# Designing a minibinder for a Stentor glutaredoxin domain protein

The target is a glutaredoxin domain-containing protein from Stentor coeruleus. The site spans its strand from A59 to D63, the neighboring loops, and helices bearing Y27 and L119.

Target sequence: MGICSHNKNQTLNPEVDDTNEKYDLSYDLKQGILVIFANSRCGKSEKACELLRSVNVMAKVIDINSSTSSSALKRALKEASGSSQSPYIFIAGKYYGGLNEVSTGVKDHSIQKLVNSKLESIGAKLT

The 65-residue binder starts with a short strand paired against the target's strand, flanked by loops and two helices.

Starting sequence: SEELRKAFKKLFKIFEELLRKVNPGRPRVEPIPPNFNGGSEEELKRQFKYLLSLIEELIEELESQ

Here is the predicted structure of the unmutated complex.
Amino acid sequence: MGICSHNKNQTLNPEVDDTNEKYDLSYDLKQGILVIFANSRCGKSEKACELLRSVNVMAKVIDINSSTSSSALKRALKEASGSSQSPYIFIAGKYYGGLNEVSTGVKDHSIQKLVNSKLESIGAKLT
Amino acid sequence: SEELRKAFKKLFKIFEELLRKVNPGRPRVEPIPPNFNGGSEEELKRQFKYLLSLIEELIEELESQ
């Protein structure tokens, strides 16, 4: 088991290995500015979530291993990101990066700027 | 204002409940609220409008089920 160095069956969902199953990321991404696909047994996922709390926008954290569609979800995330490692952070519907990218973007305020720009855009449309 | 912060907290709880109802069979989702005590009044208003828009989307999704 290679997901964030945890190798315990007691936390694994039953995984359905249907290589033809497709997972639609757009469903998850359309309802949020800040969406994090995370593995709760993963220190990198936990660290990224901690860093992103300083961004001060409502976020959605999605547990990658919490459904029978976990294999299809992982394939979709690999296709969108080029990475097989959690976490996967999406901002305004676009893949942003993993922990390293988040750490940099929080420190230099790049993430805060992206999030605030989108918040202002949403506010303008509703008023 | 204190009334807007209280309303935000209540509305966020409603969002949590709706989110659980919309997503049967999908991966578990944990919403993380913003800092209710931080930021300017204008930032809080923007976050409130954002939350309302998300709740509206969830209600529309529930109605389509």

The structures and binding effects described here are computed predictions, not measurements. Each candidate is compared with the working design, the best so far.

## P to G at position 27, K to I at position 49

This pair is predicted to impair binding. In the binder's loop, glycine gives up proline's packing against target Y23, I62 and S67. In the second helix, isoleucine only grazes target L126, where lysine rested. Neither substitution is kept.

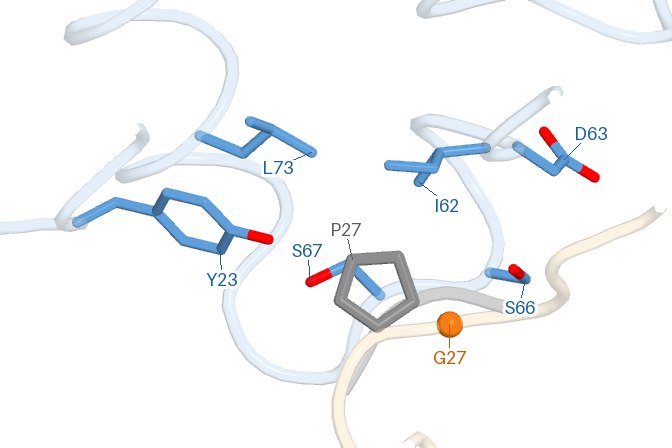
P to G at position 27 near target Y23, I62 and S67, with the old side chain gray, the new orange and target residues blue. Here and below, any dashes link polar atoms that lie close in one sampled model; the description keeps to bonds found in a majority of the models.

## V to A at position 22, P to G at position 27

Predicted binding is about unchanged, so the working design stays. Glycine again sheds packing, but the backbones of first-helix A22 and binder G25 gain hydrogen bonds to target Y27 and T68 respectively, perhaps compensating.

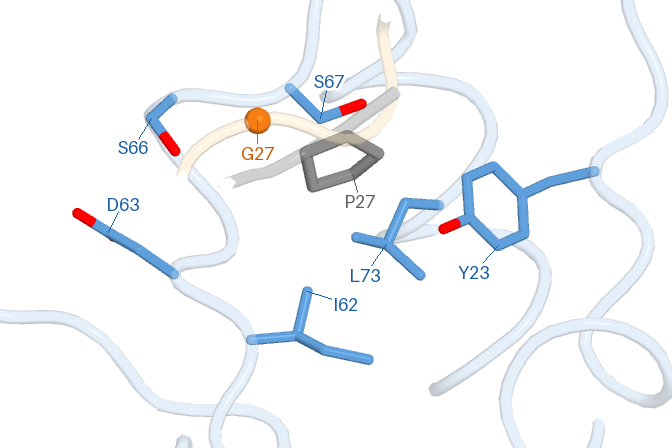
P to G at position 27 beside target Y23, I62 and S67.

## Y to M at position 50, L to D at position 54

The predicted effect is strongly negative, and no reliable complex emerges. In the working design, both second-helix residues cover target M58, and tyrosine also reaches target I33, L119 and I122. Placing charged aspartate near this greasy patch is plausibly costly.

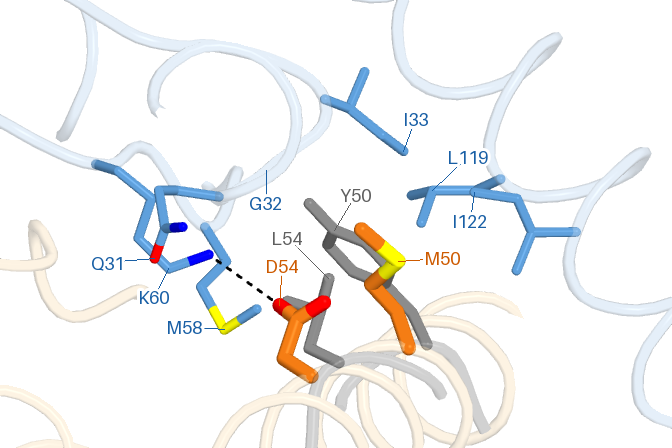
Y to M at position 50 and L to D at position 54 near target I33, M58 and L119.

## P to G at position 27, P to A at position 31, Q to N at position 47

This candidate is predicted to bind more tightly and becomes the working design. Alanine in the binder's strand settles against target M58. Second-helix asparagine keeps glutamine's hydrogen bond to the target N56 backbone but leaves target V57. Removing prolines may let the loop and strand adjust, although G27 has not helped in earlier combinations.

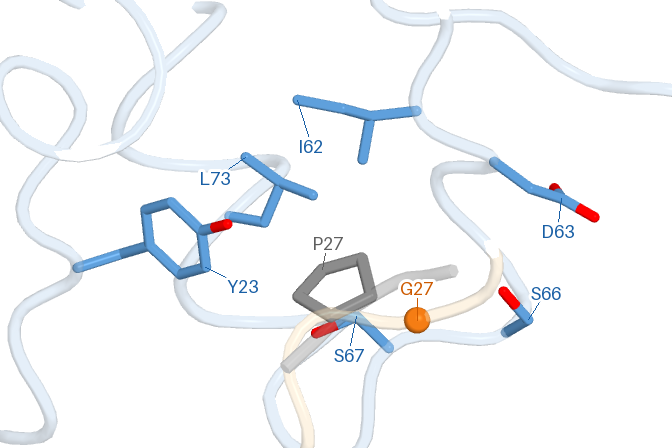
P to G at position 27 near target I62, D63 and S66.

## A to D at position 31, P to K at position 34

These substitutions are expected to hurt greatly, leaving the binding geometry unresolved. Both the strand alanine and the loop proline lay against target M58, whose nonpolar side chain probably makes a poor neighbor for charges.

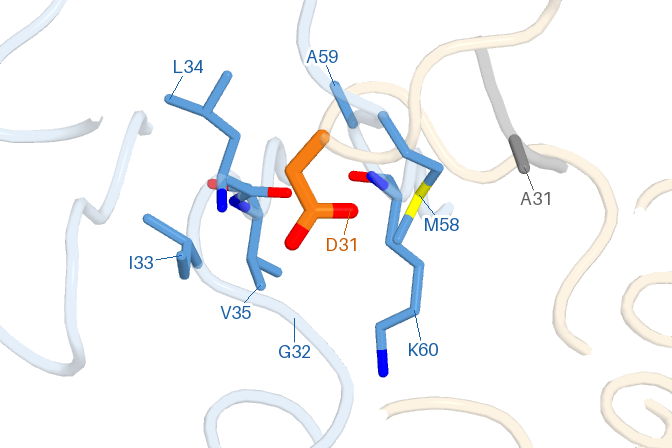
A to D at position 31, overlaid on the earlier design's pose, near target M58 and A59.

## R to K at position 46, N to Q at position 47

The predicted effect of these second-helix substitutions is negative. Yet lysine gains a salt bridge to target E120, and glutamine recovers contact with target V57. Binder V29 loses target I62, but the contacts offer no clear explanation.

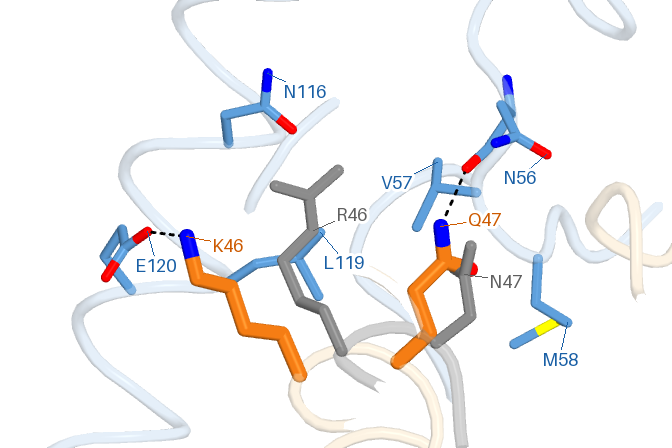
R to K at position 46 and N to Q at position 47 near target N56, V57 and E120.

## V to G at position 29, Y to Q at position 50

Much weaker binding is predicted, with no dependable pose. Valine packed against target K60 and I62, and tyrosine against the patch around target M58. Glycine may also destabilize the binder's strand, where branched valine is well suited.

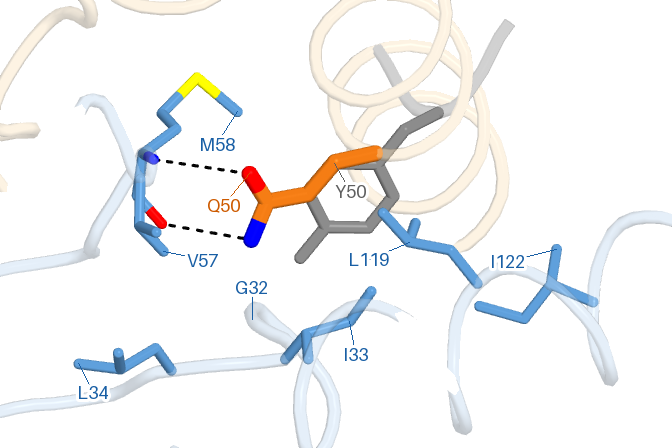
Y to Q at position 50 near target I33, M58 and L119.

## R to K at position 46, Y to G at position 50

The pair is predicted to improve binding and is carried forward. Lysine lies against target E120, while glycine abandons tyrosine's extensive packing and its hydrogen bond to the target I33 backbone. Binder I32 now reaches target L52, and binder N47 reaches target L119. Removing the ring may let the binder settle differently; tyrosine is evidently dispensable in the model.

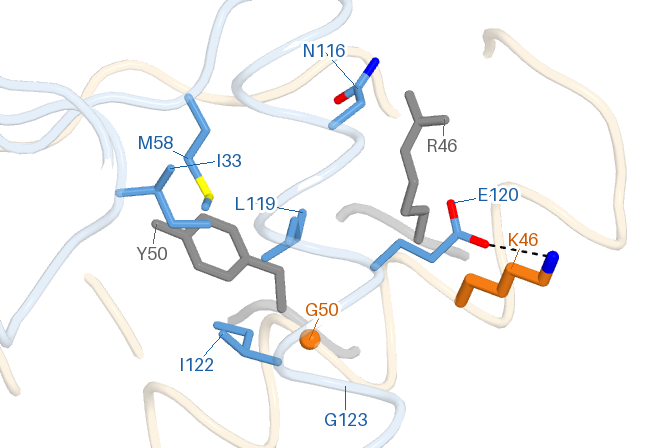
R to K at position 46 and Y to G at position 50 near target M58, L119 and E120.

## G to D at position 25, G to L at position 39

These loop substitutions are expected to make little difference and are set aside. Aspartate retains backbone bonding to target T68 but loses target S67. Leucine gains target N56 as binder N35 loses it, suggesting an even trade.

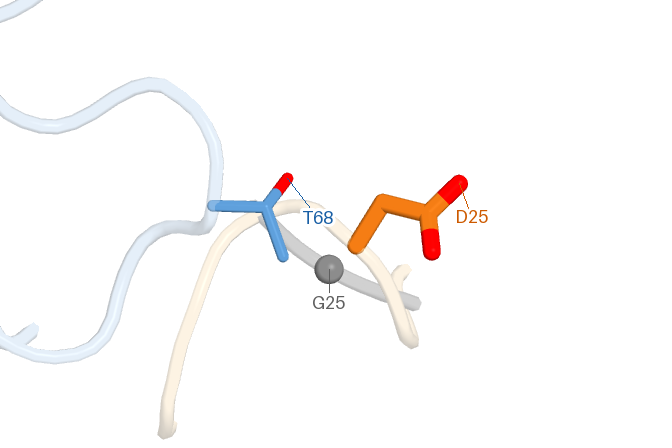
G to D at position 25 beside target T68.

## P to F at position 33, K to Y at position 49, S to V at position 53

Together these are predicted to impair binding severely, and the pose becomes uncertain. Loop P33 only skirted the target, while second-helix K49 met target G123 and S53 met target I122 and L126. The bulkier replacements may crowd the interface.

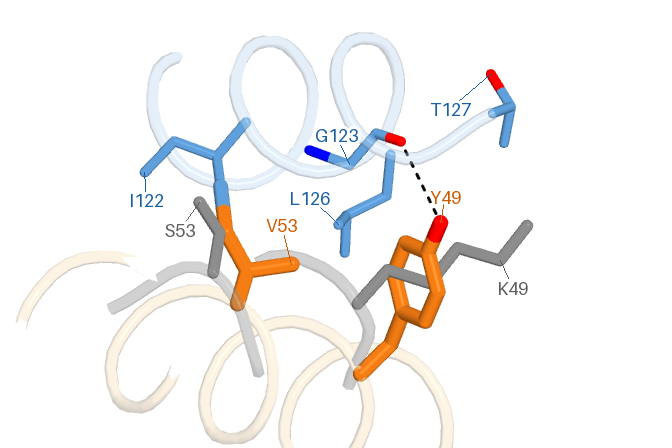
K to Y at position 49 and S to V at position 53 near target I122, G123 and L126.

## L to V at position 19, N to L at position 23, E to D at position 56

The predicted effect is sharply negative, without a credible complex. First-helix valine may fall short of target K60, and leucine in the loop cannot reproduce asparagine's side-chain hydrogen bonding to target Q31. Second-helix E56 had little target contact to lose.

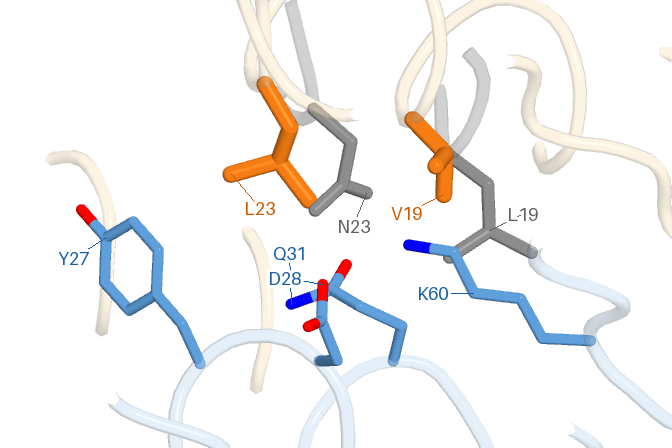
L to V at position 19 and N to L at position 23 near target Q31 and K60.

## F to Y at position 15, E to T at position 30

These substitutions are expected to help, and both enter the working design. First-helix tyrosine hydrogen-bonds to the backbone of target Q31, a residue phenylalanine only brushed. Threonine, which favors strands, preserves backbone pairing with target V61 despite packing less against it. Either could account for the gain.

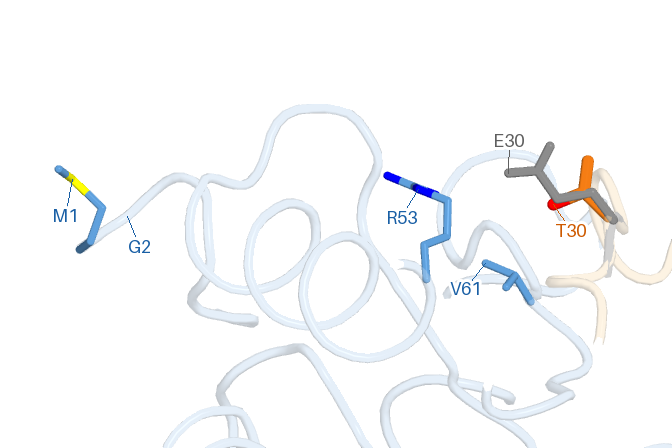
E to T at position 30 near target R53 and V61.

## G to V at position 27, R to Y at position 28, G to M at position 50

This candidate is predicted to bind far more weakly. Valine restores packing on target I62, and methionine on target I33 and M58. However, tyrosine in the loop forfeits arginine's salt bridge and backbone pairing with target D63, which may outweigh the added packing.

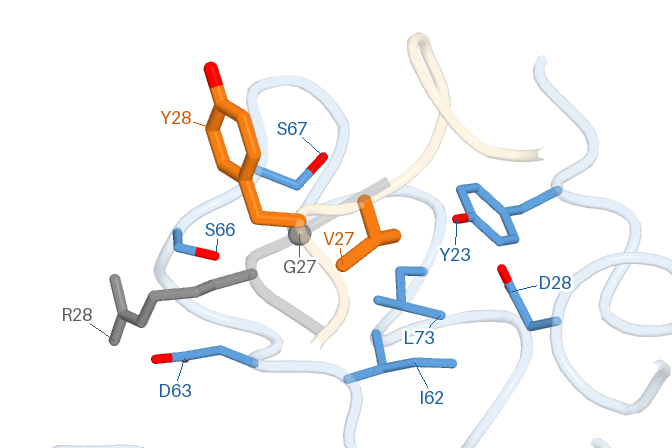
G to V at position 27 and R to Y at position 28 near target I62, D63 and S66.

## Y to M at position 15, L to F at position 19, I to L at position 32

The combination is expected to hurt considerably. Methionine touches target M58 but loses the hydrogen bond to target Q31, a possible cause. Phenylalanine adds contact with target I33, while leucine keeps isoleucine's partners, though it is generally less suited to a strand.

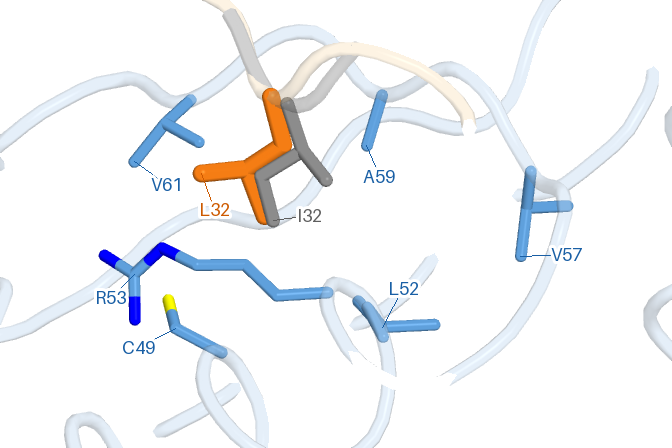
I to L at position 32 among target C49, L52 and V61.

## R to K at position 26, A to R at position 31

A large negative effect is predicted, with no trustworthy pose. Loop R26 engaged target Y23, D24, Y27 and D28; lysine keeps the charge but lacks arginine's flat, multiply bonding tip. The new strand arginine may also crowd target A59.

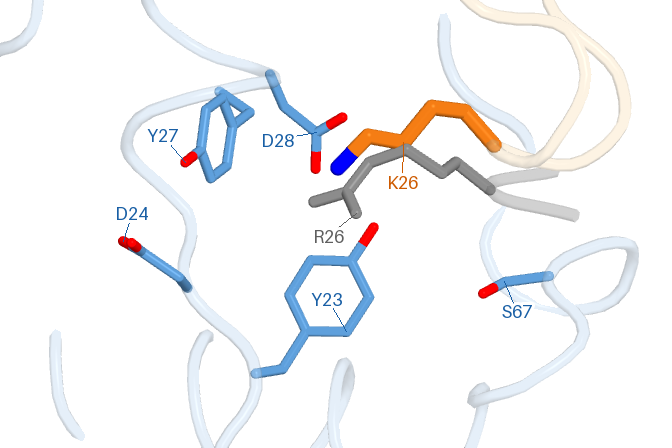
R to K at position 26 near target Y23, Y27 and D28.

## V to I at position 22, A to G at position 31, L to I at position 54

Binding is predicted to weaken. Binder I22 adds packing on target Q31, G31 still skims target A59, and I54 exchanges target G32 for I33. Binder E57 loses target K30, so the branched isoleucine may shift the second helix.

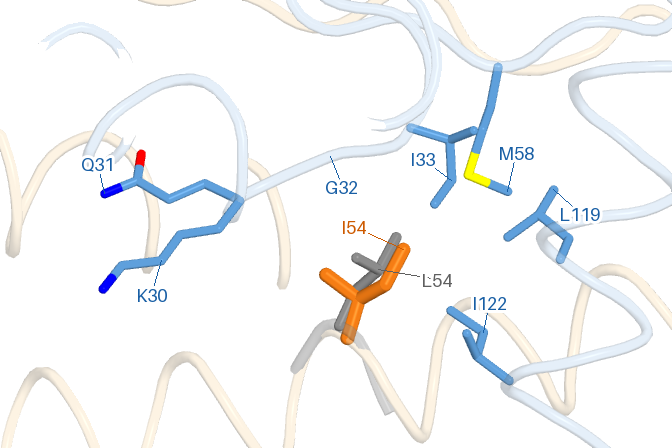
L to I at position 54 near target G32, I33 and I122.

## L to I at position 19, N to W at position 23, I to L at position 32

These substitutions are predicted to impair binding greatly. Isoleucine withdraws from target Q31 and K60, tryptophan trades the hydrogen bond to target Q31 for packing on target Y27, and leucine loses target C49. A poorer fit around target Q31 may contribute.

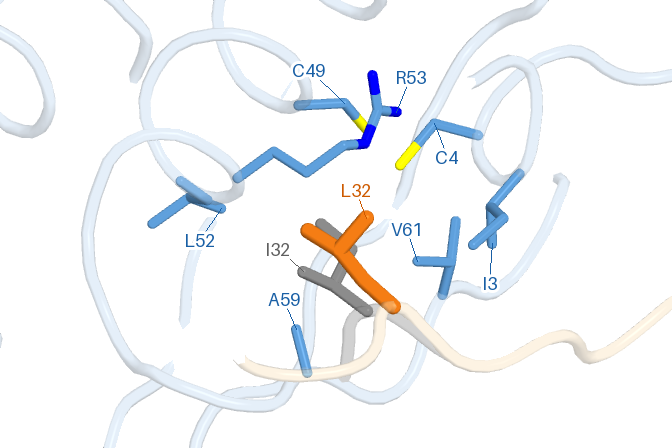
I to L at position 32 near target C49, L52 and V61.

## What this target wants from a binder

The best design carries Y15, G27, T30, A31, K46, N47 and G50, and is predicted to bind far more tightly than the start.

Final sequence: SEELRKAFKKLFKIYEELLRKVNPGRGRVTAIPPNFNGGSEEELKKNFKGLLSLIEELIEELESQ

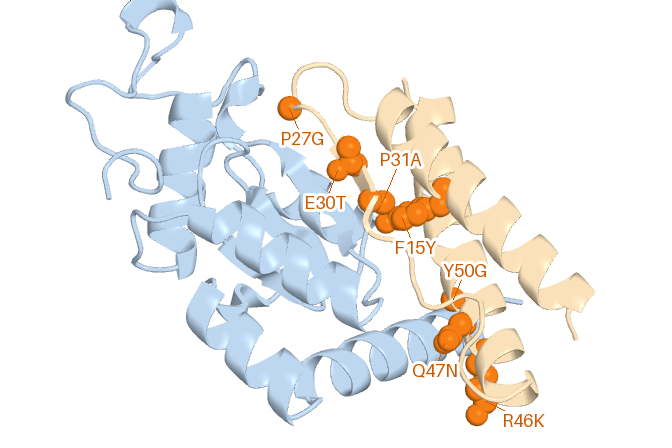
The final complex, with the target pale blue, the binder pale orange and changed side chains as orange spheres.

Because substitutions come in groups, individual preferences remain inferences. The predictions favor a binder strand whose T30 and I32 pair with target V61 and A59, with I32 also packing against target C49 and L52. Before the strand, they favor arginines at binder positions 26 and 28, facing target D28 and D63. Around target Q31, they favor hydrogen-bonding Y15 and N23 alongside nonpolar L19.

On the binder's second helix, the favored arrangement is glycine at 50, small S53 and nonpolar L54 against target I122, and acidic E57 and E61 toward target K30. The predictions discourage charges at binder positions 31, 34 and 54, and extra bulk bought at the expense of polar contacts.